Sequence changes in a minibinder against an Actinomycetes protein

A tryptophan on a beta strand marked this site, with hydrophobic side chains for company and acidic residues around them. It belonged to our target, the protein associated with RNAses G and E from Actinomycetes, or possibly one domain of it.

The target sequence was: MRIGVQKGKWPLPGTNAPRLAAEWDARILGADEFGTWLFSREGEVHRKADGTSVTLPSDGVQLLPRDGWWAAWWWRNDRWIGVDICTPPTLGVSGWSYIDLELDLVRFADGTVLLVDEEEFEQTVAECMVPQAVITAARTAASDLQTRLASATEPIIPRGWEWLKRA

The starting minibinder, 74 residues long, was: EGNFKVLELKLDGDKATVYAFHKSDAFDKEISVLVHIYLLKEGYVASNVSVELLSKNGKSANYKVKAKIRPANQ

The two are predicted to dock like this:
């Protein structure tokens, strides 16, 4: 069973709707105590709002957490994990949606964890007049995930590889 | 070591250009983060990182990566 996923950007001042940044279809794998797991196959095209697209260089699974200000990918190529700090993913009539907050984490196979795009996050916050509650939630999620991804005992790390293996 | 190598670093004020090689298929985000790590080891914090594919040979590729930089201890 497949479902649509839409990633947006925070609305500009004076508008009420998130701007579309990217969209794709994914295969539903299932759910567990961490959330919903989706699959995307190498070679699939993810459409961007600027008219460009990404052809996936790898299979991957995405975790849309039950409760949290993030979404995460496990990629088969180089076995790395990417995290978007975002509004909590929401299931609607058109599928899943969330707003990307421009703050990202990466964990490489050697265990190295890096938080990136902090300057871009600060620019977005100022340009779009992002509410303080959203800024606080984003920073808290980023700090929490950075600690969790660095931990040898973080359960979502092996869980994502297990979901990818079954996909 | 691994799949990623920096071939050249050019510095011009608060701008850096990194020429790099990656052995296998990769996301632009993956290349961007590897360059962030490289520049940090060189003493710089990077922002506004853009990745340009220069050439591809099978799964391997060469990249030109531009970034705004500042000294890491500021």
């Amino acid at each position: 069973m497949r479902i649509g996923v839409q990633k947006g950007k925070w609305p500009l001042p004076g508008t009420n709707a998130p701007r579309l940044a990217a969209e794709w279809d994914a295969r539903i794998l299932g759910a567990d105590e961490f959330g919903t797991w989706l699959f995307s196959r190498e070679g699939e095209v993810h459409r961007k709002a600027d008219g460009t697209s990404v052809t996936l260089p790898s299979d991957g699974v995405q975790l849309l957490p039950r409760d949290g200000w993030w979404a995460a990918w496990w990629w088969r190529n180089d076995r790395w994990i990417g995290v978007d700090i975002c509004t909590p993913p929401t299931l609607g009539v058109s599928g899943w949606s969330y707003i990307d907050l421009e703050l990202d984490l990466v964990r490489f196979a050697d265990g190295t964890v890096l938080l990136v795009d902090e300057e871009e996050f600060e620019q977005t916050v100022a340009e779009c007049m992002v509410p303080q509650a959203v800024i606080t939630a984003a920073r808290t999620a980023a700090s929490d995930l950075q600690t969790r991804l660095a931990s040898a005992t973080e359960p979502i790390i092996p869980r994502g590889w297990e979901w990818l293996k079954r996909a | 070591e691994g799949n990623f190598k920096v071939l050249e670093l050019k510095l011009d004020g608060d701008k850096a250009t990194v020429y790099a090689f990656h052995k296998s298929d990769a996301f632009d985000k993956e290349i961007s983060v590897l360059v962030h790590i490289y520049l940090l080891k060189e003493g710089y914090v990077a922002s506004n990182v853009s990745v340009e594919l220069l050439s591809k040979n099978g799964k391997s590729a060469n990249y030109k990566v531009k970034a705004k930089i500042r000294p890491a201890n500021q």

The effect of each change, like every structure, was inferred by computation rather than measured. Each mutant was made from, and compared with, the best design so far, which I will call the template. That target tryptophan was Trp80, and the binder met it with its first helix and the preceding loop.

1. We began with p.Lys59Glu, at a binder loop lysine that only grazed target Glu42. With this change, the binder was expected to bind less tightly. The mutant could not be placed reliably on the target, but repulsion between the glutamates was a plausible cause.

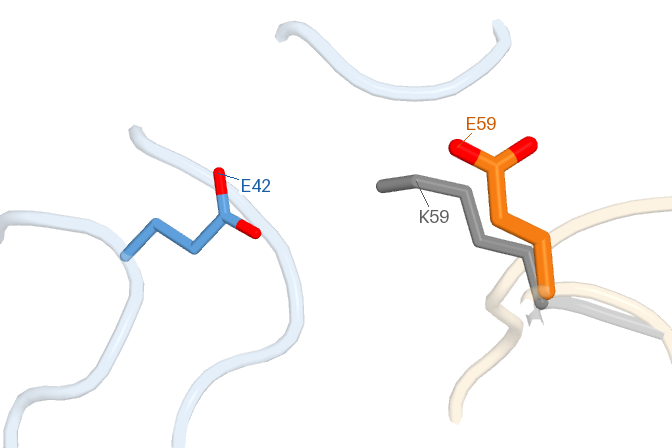
Here p.Lys59Glu is laid onto the template's pose near target Glu42, with the old side chain gray, the new one orange and the target blue. Each close-up shows one of several predicted models, with close polar atoms joined by dashes; the text follows the consensus of the predictions, so the two can differ.

2. Next came p.Phe27Val, in the loop before the helix, where the binder's phenylalanine nestled against target Leu56, Pro57, Trp75 and Trp80. This mutant was predicted to be affinity-lowering. Its position was uncertain, though valine was probably too small to fill the ring's place.

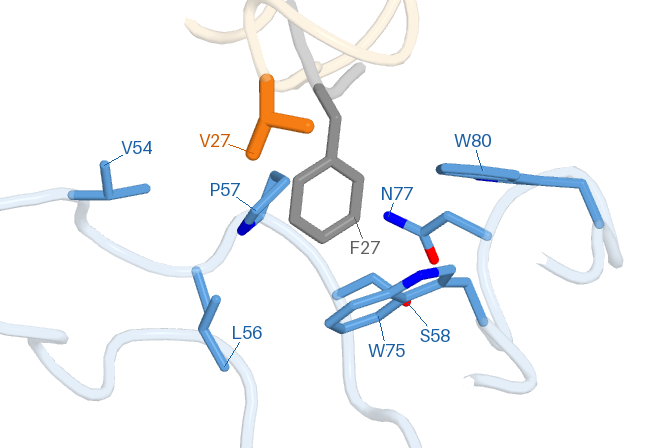
The p.Phe27Val change is shown among target Leu56, Pro57, Trp75 and Trp80.

3. In p.Phe27Ile, isoleucine replaced the same ring beside the target's tryptophans. This was likely a setback for predicted binding. No dependable complex emerged, but one more carbon than valine apparently could not replace a flat aromatic face.

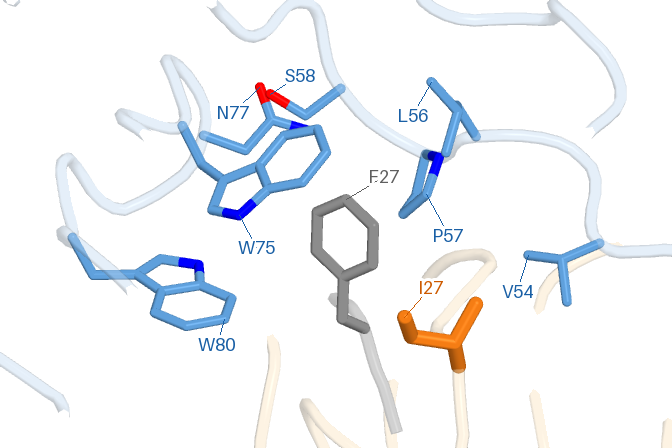
Target Leu56, Pro57, Trp75 and Trp80 surround p.Phe27Ile.

4. The change p.Phe27Arg offered that hydrophobic patch a long, positively charged side chain. The binder was expected to hold less tightly. Without a trustworthy structure, I could only infer that a charge was a poor substitute for the ring.

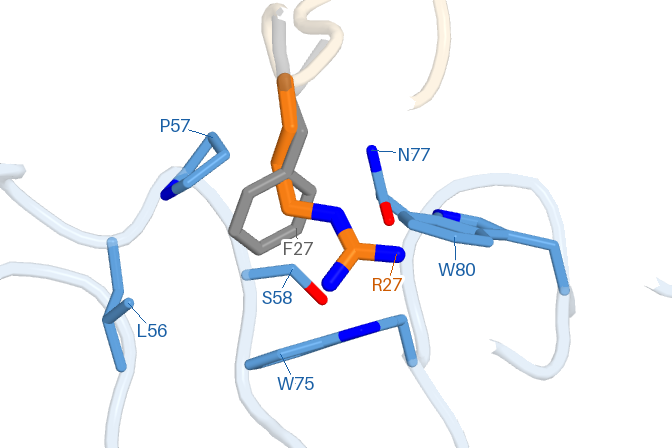
The p.Phe27Arg mutant is overlaid on the template's pose by target Leu56, Pro57, Trp75 and Trp80.

5. In the binder's helix, p.Glu30Ile replaced a glutamate that hydrogen-bonded to target Asn77 and Trp80 while lying against the similarly charged Asp78. The prediction made this a likely step backward. The new contacts were unresolved; perhaps losing the hydrogen bonds outweighed any relief from repulsion.

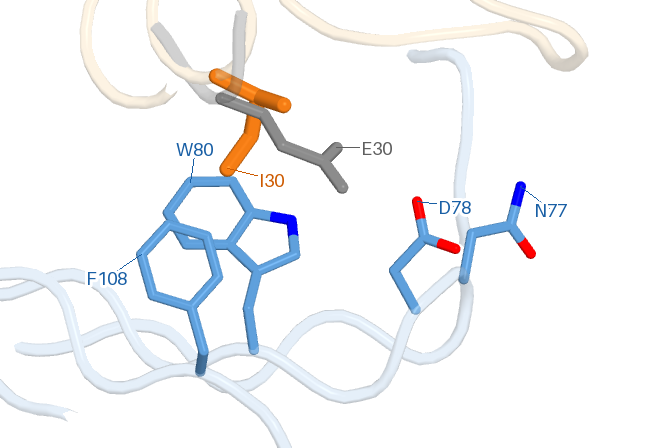
The p.Glu30Ile change appears with target Asn77, Asp78, Trp80 and Phe108.

6. Next door, p.Lys29His replaced a binder lysine that formed salt bridges with target Asp104 and Asp117. Weaker binding was expected. The mutant's placement was unreliable, but histidine, shorter and mostly neutral, presumably served those acids less well.

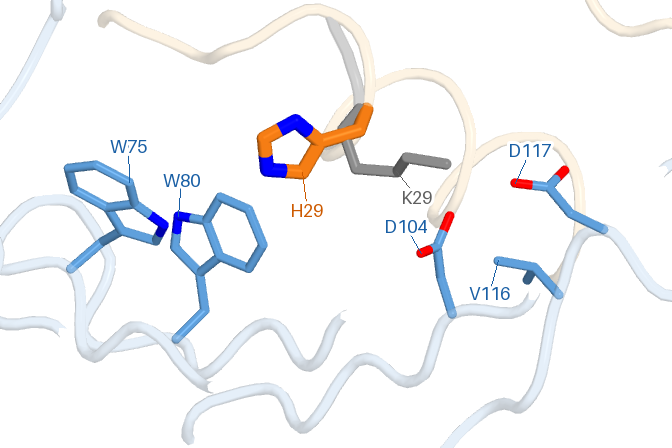
The p.Lys29His mutant is laid onto the template's pose near target Asp104 and Asp117.

7. With p.Lys59Leu we returned to the binder lysine at the fringe of target Glu42. This mutant was classed as lowering predicted affinity, and its geometry remained unsettled. Since both glutamate and neutral leucine fell short, loss of the positive charge seemed a better explanation than repulsion alone.

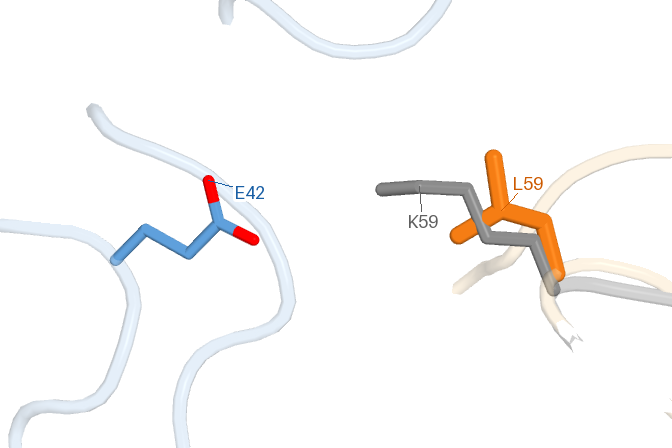
The p.Lys59Leu mutant is superimposed on the template's pose beside target Glu42.

8. Near the binder's amino terminus, p.Asn3Arg replaced a loop asparagine that hydrogen-bonded to target Asp78. For predicted binding, this was likely a wash, so the template stayed. Arginine formed a salt bridge with the same aspartate, apparently trading one polar contact for another of similar worth.

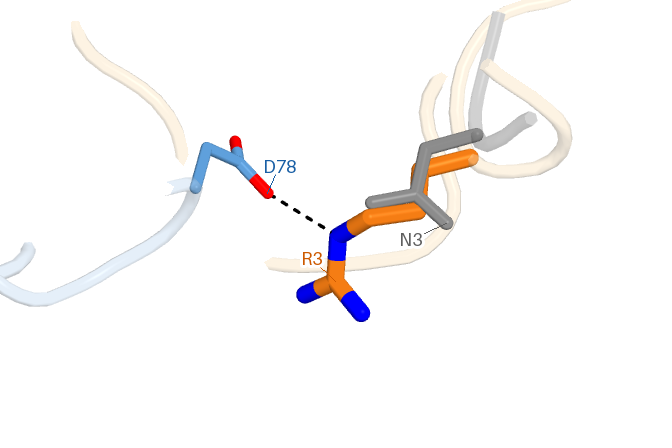
The p.Asn3Arg change is shown beside target Asp78.

9. Then p.Phe27Asp put a small acid where the binder's ring had met target Leu56, Pro57, Trp75 and Trp80. The binder was expected to bind less tightly. No clear arrangement emerged, though burying a carboxylate among such side chains is generally costly.

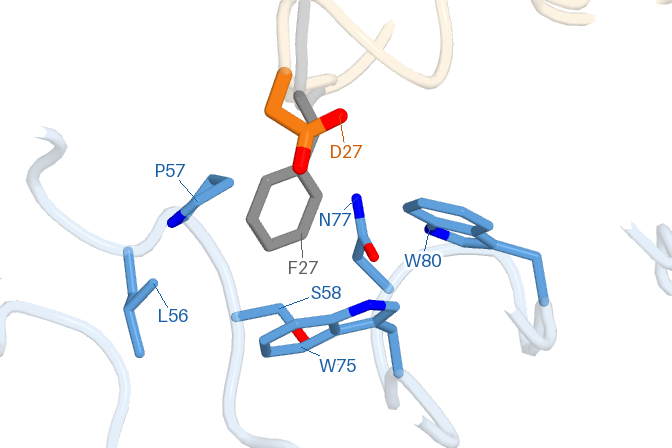
The p.Phe27Asp mutant is overlaid on the template's pose among target Leu56, Pro57, Trp75 and Trp80.

10. On the binder's second strand, p.His22Gln altered a histidine that just brushed target Asp78. The mutant was computed to be affinity-lowering. It could not be positioned with confidence, and so faint a contact did not explain the result.

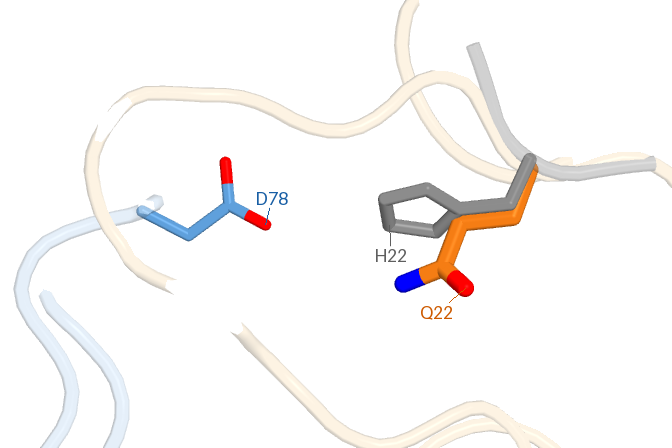
The p.His22Gln mutant is laid onto the template's pose next to target Asp78.

11. Back on the helix, p.His36Gln replaced a histidine resting on target Val116. The prediction suggested a draw, and the change was not kept. Glutamine only skimmed target Leu114 and Val116, and the backbone hydrogen bond between binder Asn48 and target Glu120 disappeared, so neither original contact seemed essential.

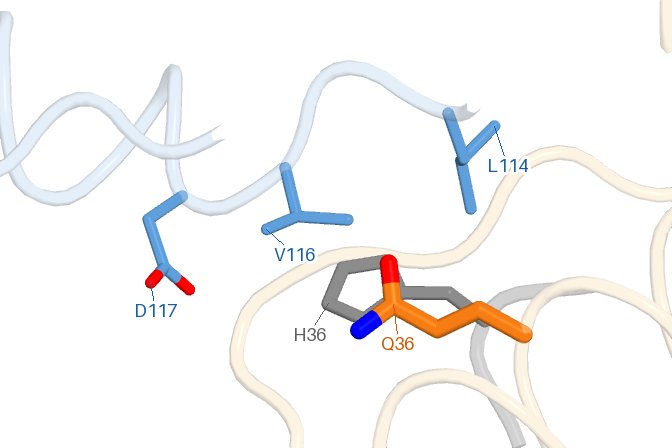
The p.His36Gln change appears with target Leu114, Val116 and Asp117.

12. In p.Phe27Leu, leucine took the ring's place by target Trp75 and Trp80. Looser binding was expected, and the complex was again uncertain. With valine, isoleucine and leucine all behind phenylalanine, I inferred that this patch needed the ring's size and shape as well as its hydrophobicity.

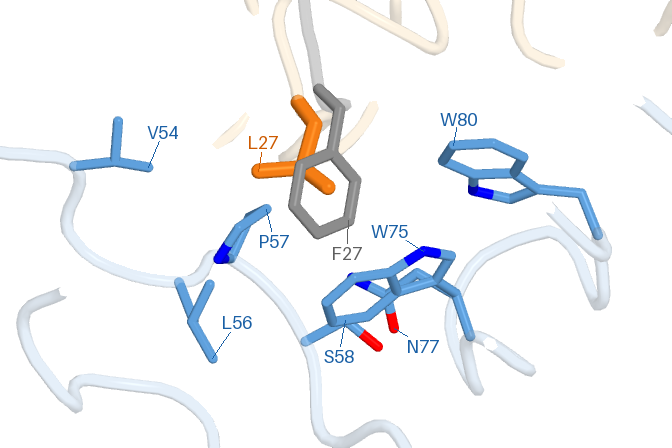
Target Leu56, Pro57, Trp75 and Trp80 frame p.Phe27Leu.

13. The change p.Asp25Ser removed a binder loop acid that sat near target Glu42, leaned on Pro57 and shared a backbone hydrogen bond with Asn77. It was predicted to be affinity-preserving, and the starting design remained the template. Serine still met Pro57, but binder residues 25 and 30 both lost their hydrogen bonds to Asn77, possibly cancelling the benefit of less repulsion.

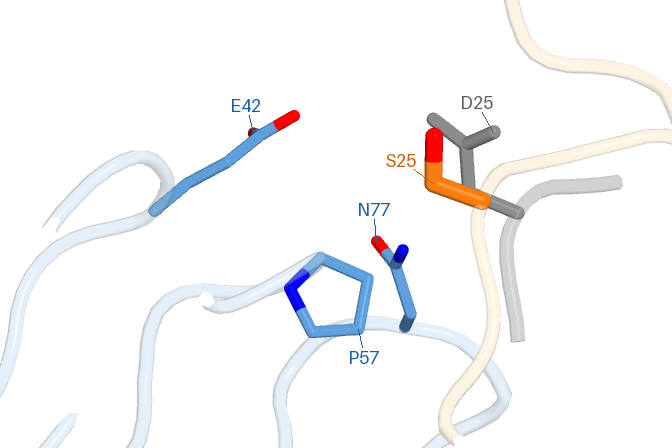
The p.Asp25Ser change is shown with target Glu42, Pro57 and Asn77.

14. With p.Ile37Ala, a binder helix residue lying against target Phe108 was trimmed to a methyl group. This was likely an improvement in predicted binding, and the mutant became the template. Alanine still touched Phe108, while binder His22 gained a hydrogen bond to target Asp78 and binder Lys29 settled against target Asp104. The smaller side chain may have let the helix seat more comfortably.

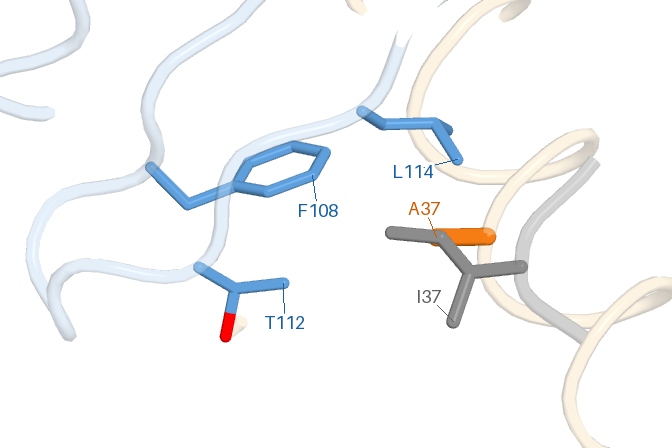
The p.Ile37Ala change appears beside target Phe108, Thr112 and Leu114.

15. On that template, p.Glu30Gln replaced the glutamate that hydrogen-bonded to target Asn77 and pressed against Asp78 and Trp80. The binder was expected to bind more tightly, and the change was carried forward. Glutamine kept the Asn77 bond and the Trp80 contact, and added a hydrogen bond to Asp78. Unlike isoleucine earlier, the amide could shed the charge and still hydrogen-bond, which probably made the difference.

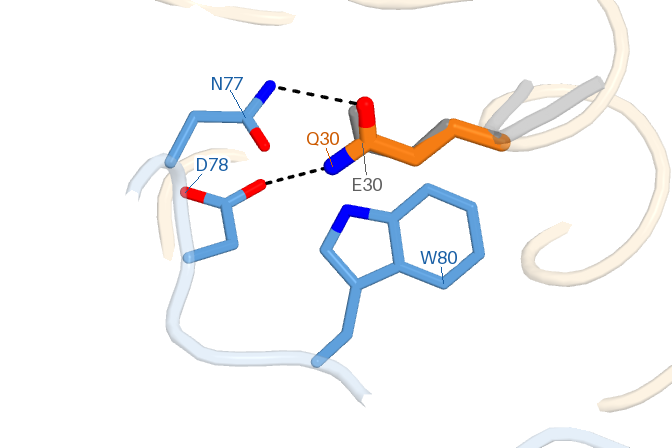
The p.Glu30Gln change is shown with target Asn77, Asp78 and Trp80.

16. On the binder's third strand, p.Ser47Lys replaced a serine that touched and hydrogen-bonded to target Glu119. This mutant was predicted to be strongly affinity-lowering, and was set aside. Lysine still lay against Glu119, but with neither the hydrogen bond nor a salt bridge. Opposite charges were apparently no help where the spacing suited a short hydroxyl side chain.

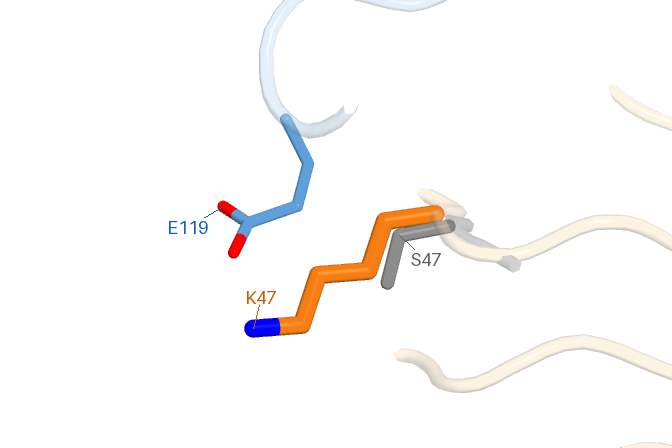
The p.Ser47Lys change appears next to target Glu119.

17. In the helix, p.Val33Tyr enlarged a residue that contacted target Val106, Phe108 and Val116. This was likely a large improvement in predicted binding, and it gave us a new template. Tyrosine kept those contacts, reached target Trp80 and Asp104, and hydrogen-bonded to the latter. Covering more surface and pairing its hydroxyl seemingly outweighed the loss of salt bridges from binder Lys29 to target Asp117 and from binder Lys59 to target Glu42.

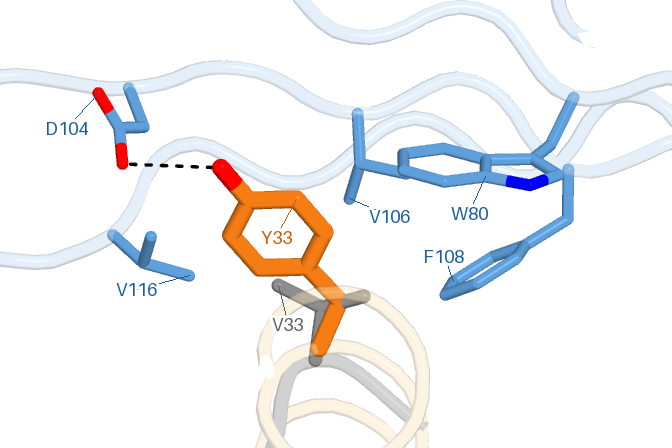
Target Trp80, Asp104, Val106, Phe108 and Val116 surround p.Val33Tyr.

18. On this template, p.Phe27Asp was tried again, with the binder's ring still against target Leu56, Pro57, Trp75 and Trp80. The binder was expected to bind far less tightly, so phenylalanine stayed. Aspartate retained only the Pro57 contact, suggesting that the remodelled helix could not make up for a vacated hydrophobic patch.

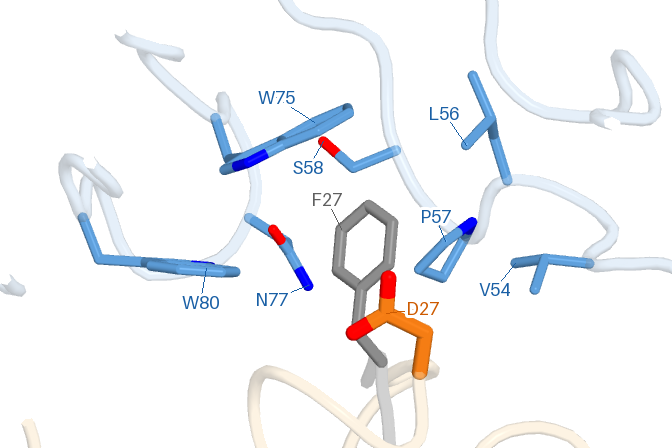
The p.Phe27Asp change is shown among target Leu56, Pro57, Trp75 and Trp80.

The best design of the series was therefore p.Glu30Gln + p.Val33Tyr + p.Ile37Ala. It ranked far above the start, and its interface was predicted with confidence.

Its sequence was: EGNFKVLELKLDGDKATVYAFHKSDAFDKQISYLVHAYLLKEGYVASNVSVELLSKNGKSANYKVKAKIRPANQ

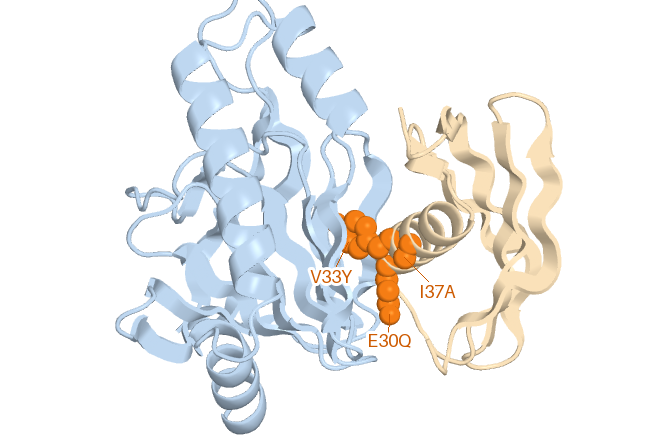
The whole final complex is shown with the target pale blue, the binder pale orange and the side chains of p.Glu30Gln + p.Val33Tyr + p.Ile37Ala as orange spheres.

So what did this target want from a binder? The predictions favored aromatic rings around target Trp80: binder Phe27 against Leu56, Pro57 and Trp75, and binder Tyr33 across Val106, Phe108 and Val116, with a hydrogen bond to Asp104. They also favored a neutral amide at binder position 30, facing target Asn77 and Asp78, a small side chain at 37, against target Phe108, and a short hydrogen-bonding serine at 47, beside target Glu119.

Binder His22, Lys29 and Lys59 outranked their tested replacements, although their contacts shifted along the way, with Lys29 finally pairing with target Asp84. Binder positions 3, 25 and 36 each tolerated the one alternative tried. The things to avoid, by these predictions, were aliphatic or charged replacements for the ring at 27, isoleucine or an acid at 30, and a lysine at 47, however inviting the nearby negative charge looked.